# A helical minibinder against an HU domain-containing protein

The target is an HU domain-containing protein, or possibly one domain of it, from Carboxylicivirga. The binding site spans a pair of helices, the loop between them and a neighboring strand, and it combines hydrophobic side chains with scattered charges.

Target sequence: MSIKCKVVAKTNPQNREESKFYVQPIRKGTISRGKMEEAIVRETSLSKGDVRSVLTTLSDFIADYLTEGYNIALNEIGTLSIRVSSEGVVLEADATVNNIKNVSVGFRPSVELREKVLKTKFEKE

Starting binder, 89 residues: SAEEELAERRRRLKEKLASYLNAAFQLFTLAAMLVNVEESADDDDEDSEEMAEVLRELLISSASNLRRSKSDYFSEEAEVKRMEAALSS

Modelled complex:
């Protein structure tokens, strides 16, 4: 299996006479929660309510534990973490939580997942 | 000691949470693979039909594992909360 790719031309904004050609992946789309939910309900004894309850409960647990400062390890998949950025200050005494600029969720793929992704094959359409 | 027992249960609680999250990811990963195989298969593709049947069997097993992992996590969480309350009084 391979990812189909297309060629796009991009012009240098600082030199309009210069153009280069780049290869871009063509996305097949998204395998949606709705489609996955339908497959689970069709093939197992879980109801739609069960599936949605699991996702809501896990989302809440992930948020609760990340905001308490835990990382969440997902075995062969990777690790979820909270990411924080701060403005720098000169004096240690002036460093406070008010210097925090951004808070986000980070994901670090496992070695196993990264190795599989590196084996991806590409095909020009 | 009671404090040592609580620390051990907190470690087990983290392990059970990881198992629960991983079971949920496994379930949805298998579901995504099944959807992909079913939407990509030609009617006469015997290999795709065999893969789909394997994925269906794995999905059933994954659903059972998810239920057990969920139950294990909530049971352990309840025990940890009881011990925390007892040690705080």
């Amino acid at each position: 299996m391979s990812i189909k790719c297309k060629v796009v031309a991009k012009t240098n904004p600082q030199n309009r006479e210069e153009s280069k050609f780049y290869v871009q992946p063509i996305r097949k789309g998204t395998i949606s929660r709705g489609k996955m939910e339908e497959a689970i309900v069709r093939e197992t004894s879980l109801s739609k309510g069960d599936v949605r309850s699991v996702l809501t409960t896990l989302s809440d647990f992930i948020a609760d534990y990340l905001t308490e400062g835990y990382n969440i390890a997902l075995n062969e998949i990777g690790t979820l973490s909270i990411r924080v950025s701060s403005e720098g200050v000169v004096l240690e005494a002036d460093a406070t939580v008010n210097n925090i600029k951004n808070v986000s969720v980070g994901f670090r793929p496992s070695v196993e997942l990264r190795e599989k992704v590196l084996k991806t094959k590409f095909e020009k359409e | 000691s009671a404090e040592e027992e609580l620390a051990e249960r907190r470690r087990r609680l983290k392990e059970k949470l990881a198992s629960y999250l991983n079971a949920a990811f496994q379930l949805f990963t298998l579901a995504a693979m099944l959807v992909n195989v079913e939407e990509s298969a030609d009617d006469d593709d015997e290999d795709s039909e065999e893969m789909a049947e394997v994925l269906r069997e794995l999905l059933i097993s994954s659903a059972s594992n998810l239920r057990r992992s969920k139950s294990d996590y909530f049971s352990e969480e309840a025990e940890v909360k009881r011990m925390e309350a007892a040690l705080s009084s």

All structures and binding outcomes here are computed rather than measured. Each design alters the current lead, initially the starting binder, and is compared with it. Substitutions always refer to the binder.

## The hydrophobic face of helix 1

The L21I variant's predicted grip on the target is no tighter or looser than before. In the binder's helix 1, L21 lies against target L58 and L74. Isoleucine, which branches closer to the backbone, keeps L58 and exchanges L74 for target F61. The hydrophobic trade appears even, and the current lead stands.

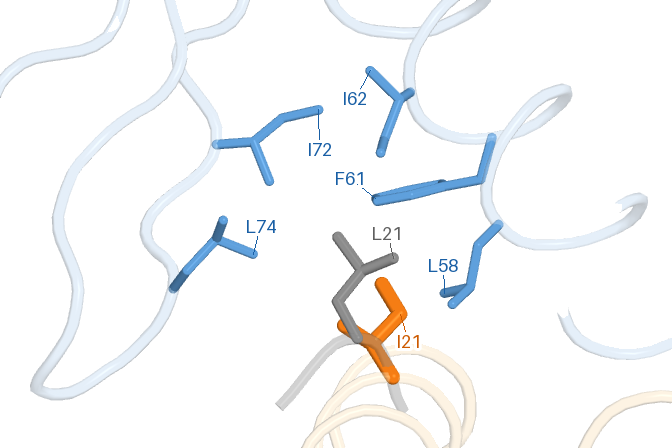
L21I beside target L58, F61, I62, I72 and L74, with the old side chain gray, the new one orange and target residues blue. In every panel, a dashed line is a polar contact in that particular model; a bond that most other predictions lack is treated as absent in the text.

For F28W, the predicted change in binding is a loss. Binder F28 sits among target M36, I40, V51 and L55. Tryptophan retains these partners and also reaches target R33, so lost contacts cannot explain the result. The larger ring may fit the pocket less comfortably, and F28 stays.

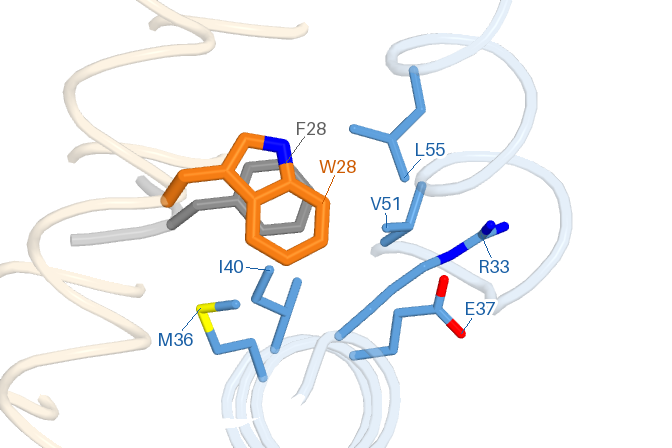
F28W with target R33, M36, E37, I40, V51 and L55.

Y20H+F25L leaves predicted affinity as it is. Binder Y20 rests against target L58 and F61, whereas the smaller, more polar histidine finds no lasting partner. Leucine at 25 keeps target L74 but gives up I77. These helix 1 contacts seem dispensable here, although the pair is not adopted.

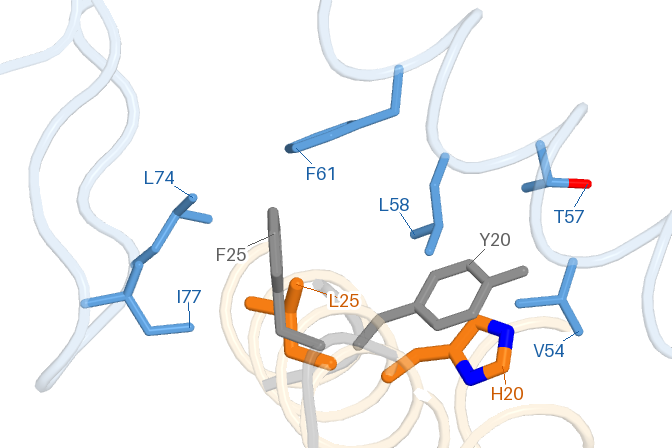
Y20H+F25L with target V54, T57, L58, F61, L74 and I77.

L17G+F74Y comes out ahead in predicted binding. Glycine removes most of the contact that binder L17 makes with target F61 and Y65. In helix 2, binder F74 meets target T57 and F61, but tyrosine only grazes T57. Elsewhere, binder K14 gains a salt bridge to target E68, N22 gains a hydrogen bond to the backbone of target A73, and F25 loses target I77.

Removing bulk may let helix 1 settle differently, though neither substitution can be credited alone. This design becomes the current lead.

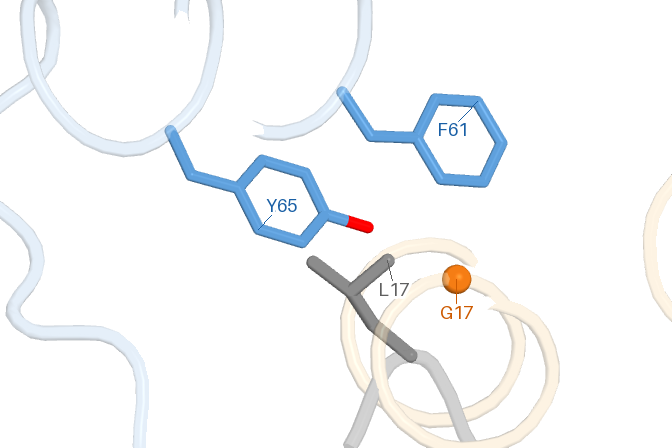
L17G with target F61 and Y65.

N22E+F25M is predicted to harm binding. Binder N22 lies against target L74 and N75 and hydrogen-bonds to the backbone at A73 and N75. Glutamate keeps only a hydrogen bond to N75, plausibly because its carboxylate cannot donate to a backbone carbonyl as an amide can. Methionine at 25 keeps target L74 and exchanges L58 for I77. Binder K14 and L21 pick up contacts, while R67 loses its salt bridge to target D50. Either substitution could be responsible, and both are dropped.

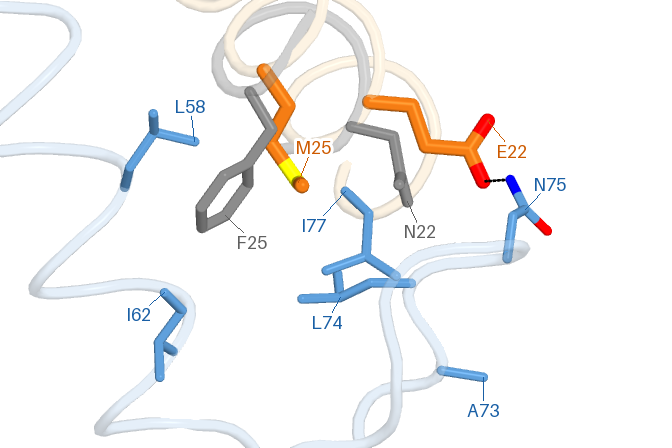
N22E+F25M with target L58, I62, A73, L74, N75 and I77.

## The end of helix 1 and the central pocket

One would expect the S40E variant to bind just as tightly as the current lead. Binder S40, at the far end of helix 1, has no stable partner. Glutamate forms a salt bridge with target K28, and binder F25 additionally meets target I62. A peripheral ion pair may barely repay the cost of shedding water, and S40 is retained.

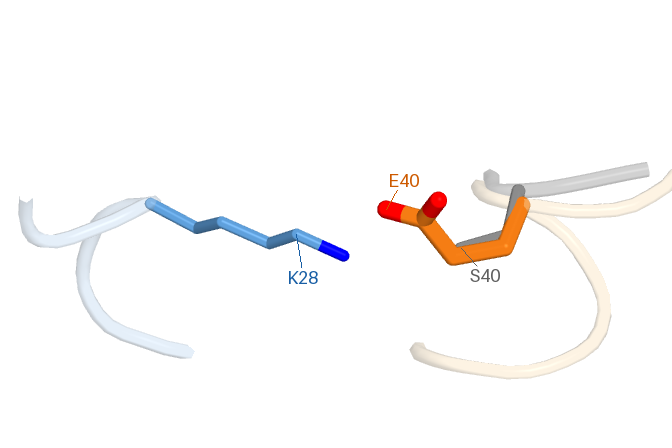
S40E with target K28.

The A31I+R67Y variant's predicted grip is far looser than before. Binder A31 tucks against target M36 and I40. R67, in helix 2, hydrogen-bonds to target S45 and its backbone, leans on L46 and pairs with D50. The variant cannot be placed reliably on the target, so its contacts are unknown. Isoleucine may crowd a space suited to a methyl group, and tyrosine cannot reproduce the salt bridge. Neither is kept.

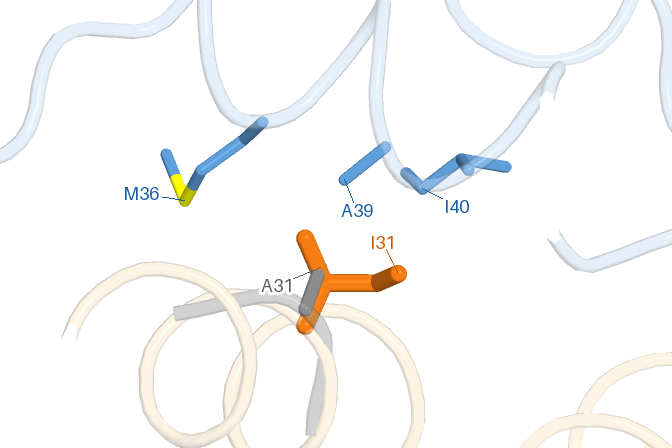
A31I with target M36, A39 and I40.

For F25W+F28Y, the computed result is a loss of binding. Tryptophan at 25 keeps target L74 but trades L58 for I77. Tyrosine at 28 keeps target M36, I40 and L55 but loses V51. Together with F28W, this suggests that the pocket dislikes added bulk or polarity, although W25 may share the blame. The current lead keeps both phenylalanines.

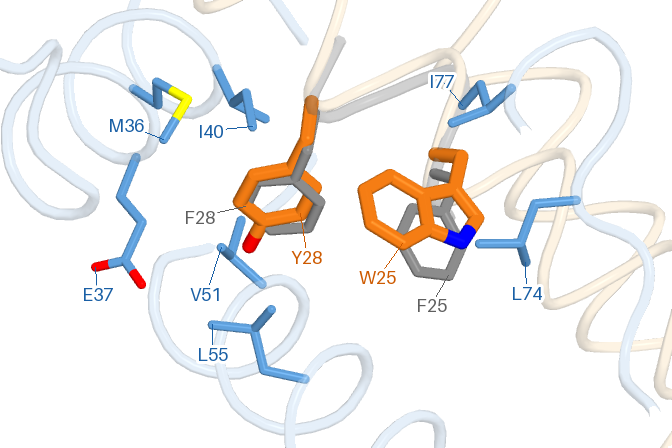
F25W+F28Y with target M36, E37, I40, V51, L55, L74 and I77.

## Helix 2 and the target's connecting loop

I60R leaves modelled affinity unchanged. Binder I60 only brushes target E43 and T44, while arginine forms a salt bridge with E43 and a hydrogen bond to its backbone. Binder R56 already pairs with that glutamate, so another positive charge may add little. The substitution is not carried forward.

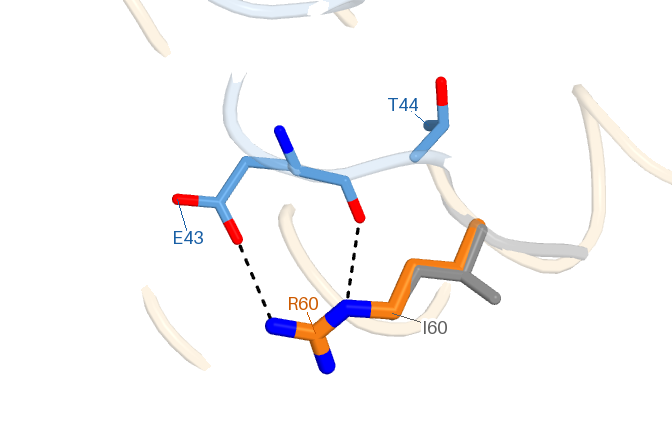
I60R with target E43 and T44.

L66V+R67M counts as neutral for predicted binding. Valine preserves the contact of binder L66 with target V54. Methionine keeps target L46 but surrenders the arginine's bonds to S45 and D50, while binder F25 gains target I62. The polar network thus seems less important than its appearance suggests. The current lead is unchanged.

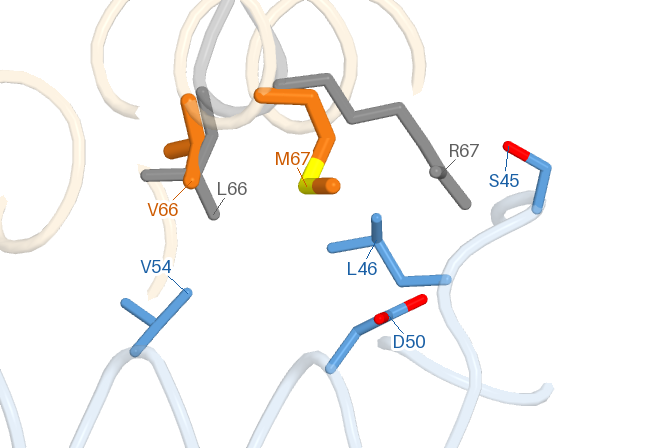
L66V+R67M with target S45, L46, D50 and V54.

R67L+K70Y is predicted to be inconsequential for binding. Leucine likewise retains only target L46. Binder K70 skims target S53, and its tyrosine replacement makes no persistent contact. Neither is adopted. Since position 67 tolerates losing its charge, the large drop with A31I+R67Y more likely reflects crowding at 31 or a poor fit of tyrosine at 67.

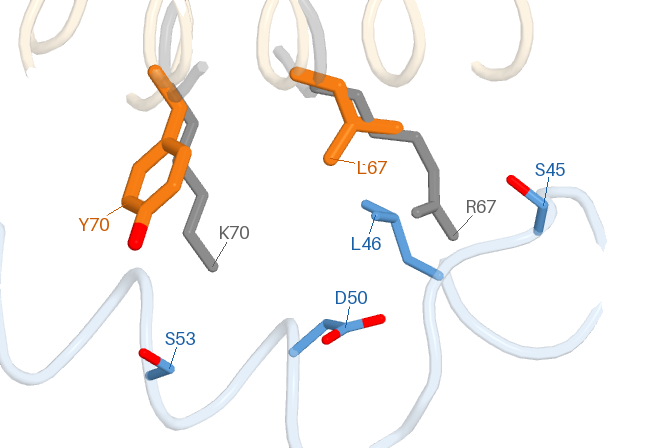
R67L+K70Y with target S45, L46, D50 and S53.

## The surface around target F61 and Y65

With L21I, now made alongside G17 and Y74, one would expect tighter binding than with the current lead. In this background, binder L21 contacts target L58, F61 and I72. Isoleucine keeps them and adds Y65, while binder F25 gains target I62. The same substitution was neutral earlier, so its value depends on context. Perhaps isoleucine uses room vacated by L17. This design becomes the current lead.

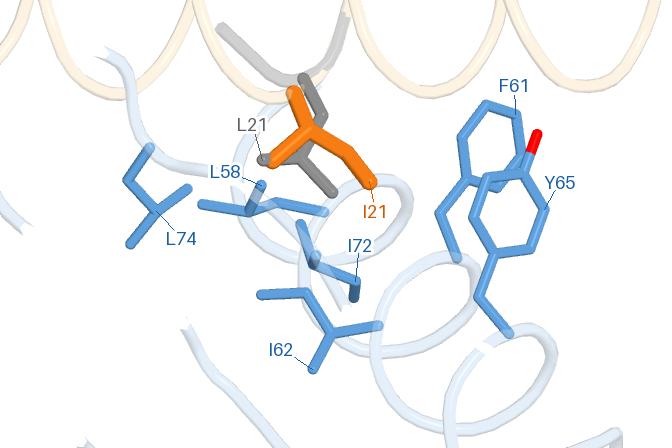
L21I with target L58, F61, I62, Y65, I72 and L74.

The F25D+A32L variant's modelled grip is much looser than before. Binder F25 nestles among target L58, I62 and L74, whereas aspartate makes only glancing contact with L74, N75 and I77. Leucine at 32 keeps the alanine's partners, target I31 and M36, but binder F28 loses M36 and N22 loses its packing against target N75. A charge on a hydrophobic patch is a likely cost, and the larger residue at 32 may also displace the helix. Both are discarded.

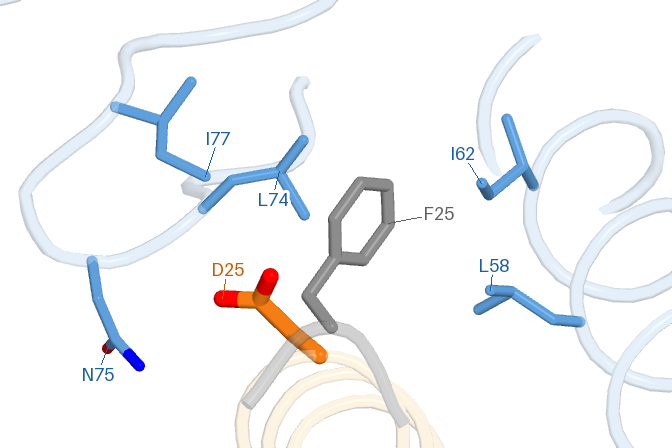
F25D with target L58, I62, L74, N75 and I77.

For G17A+F25V, the prediction is no change in binding. Alanine restores contact with target F61 and Y65, while valine only brushes target L74 and I77. Binder I21 loses target Y65, and K14 exchanges its bonds to target Y65 and E68 for a hydrogen bond to Y70. Gains and losses may cancel, and the current lead stands. The tolerance of valine suggests that F25D+A32L suffers from more than a missing ring.

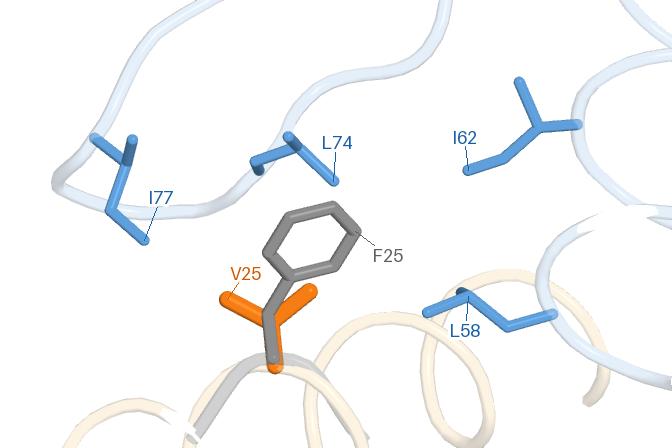
F25V with target L58, I62, L74 and I77.

K14V+K70I improves predicted affinity. Binder K14 lies against target Y65 and Y70, with a backbone hydrogen bond to Y65 and a salt bridge to E68. Valine retains only the contact with target Y70. In helix 2, binder K70 has no steady partner, and isoleucine just reaches target V54.

The contacts do not explain the gain. Replacing flexible, charged lysines may make the interface edges cheaper to bury, but the two effects cannot be separated. This design becomes the current lead.

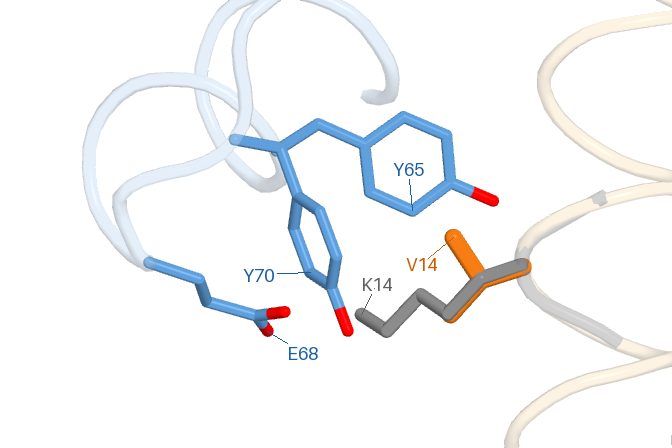
K14V with target Y65, E68 and Y70.

Y20F+E38I is neutral for computed binding. Binder Y20 touches target T57 and F61, and phenylalanine extends this to V54 and L58, while binder I21 gains target I62. Isoleucine at 38 has no lasting contact, losing the salt bridge to target R42 but also the unfavorable proximity to E43. Binder R56 no longer sits close to the like-charged target R42. These changes may offset one another, and the pair is not kept.

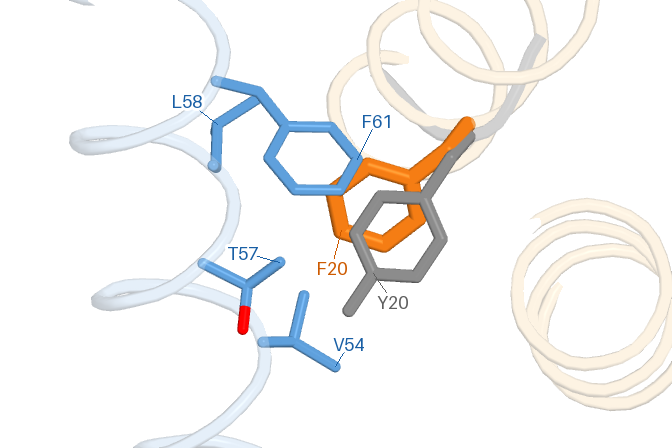
Y20F+E38I with target V54, T57, L58 and F61.

## The assembled interface

The best design carries K14V+L17G+L21I+K70I+F74Y. Its interface is confidently modelled, and it is predicted to bind far better than the starting binder.

Final sequence: SAEEELAERRRRLVEKGASYINAAFQLFTLAAMLVNVEESADDDDEDSEEMAEVLRELLISSASNLRRSISDYYSEEAEVKRMEAALSS

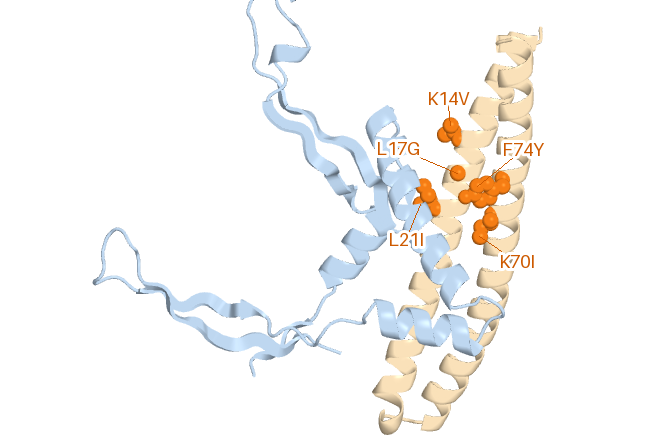
The final complex, with the target pale blue, the binder pale orange and side chains that differ from the start shown as orange spheres.

The predictions favor a closely fitted hydrophobic face on binder helix 1. They prefer phenylalanine at 28, among target M36, I40, V51 and L55, and isoleucine at 21 when G17 and Y74 are present. Position 25 accepts phenylalanine and, in paired substitutions, leucine or valine, while designs with methionine, tryptophan or aspartate there fare worse. Paired results also support keeping asparagine at 22 for the target's backbone, alanine at 31 and 32, and valine at 14 together with isoleucine at 70.

On helix 2, binder L59, A63, L66 and R67 cover the target's connecting loop and nearby helices, with position 67 accepting arginine, methionine or leucine against target L46. Extra salt bridges from 40 or 60 bring no predicted benefit. The changes the predictions most discourage are a larger ring at 28 and combinations that put a charge at 25 or add bulk at 31 or 32.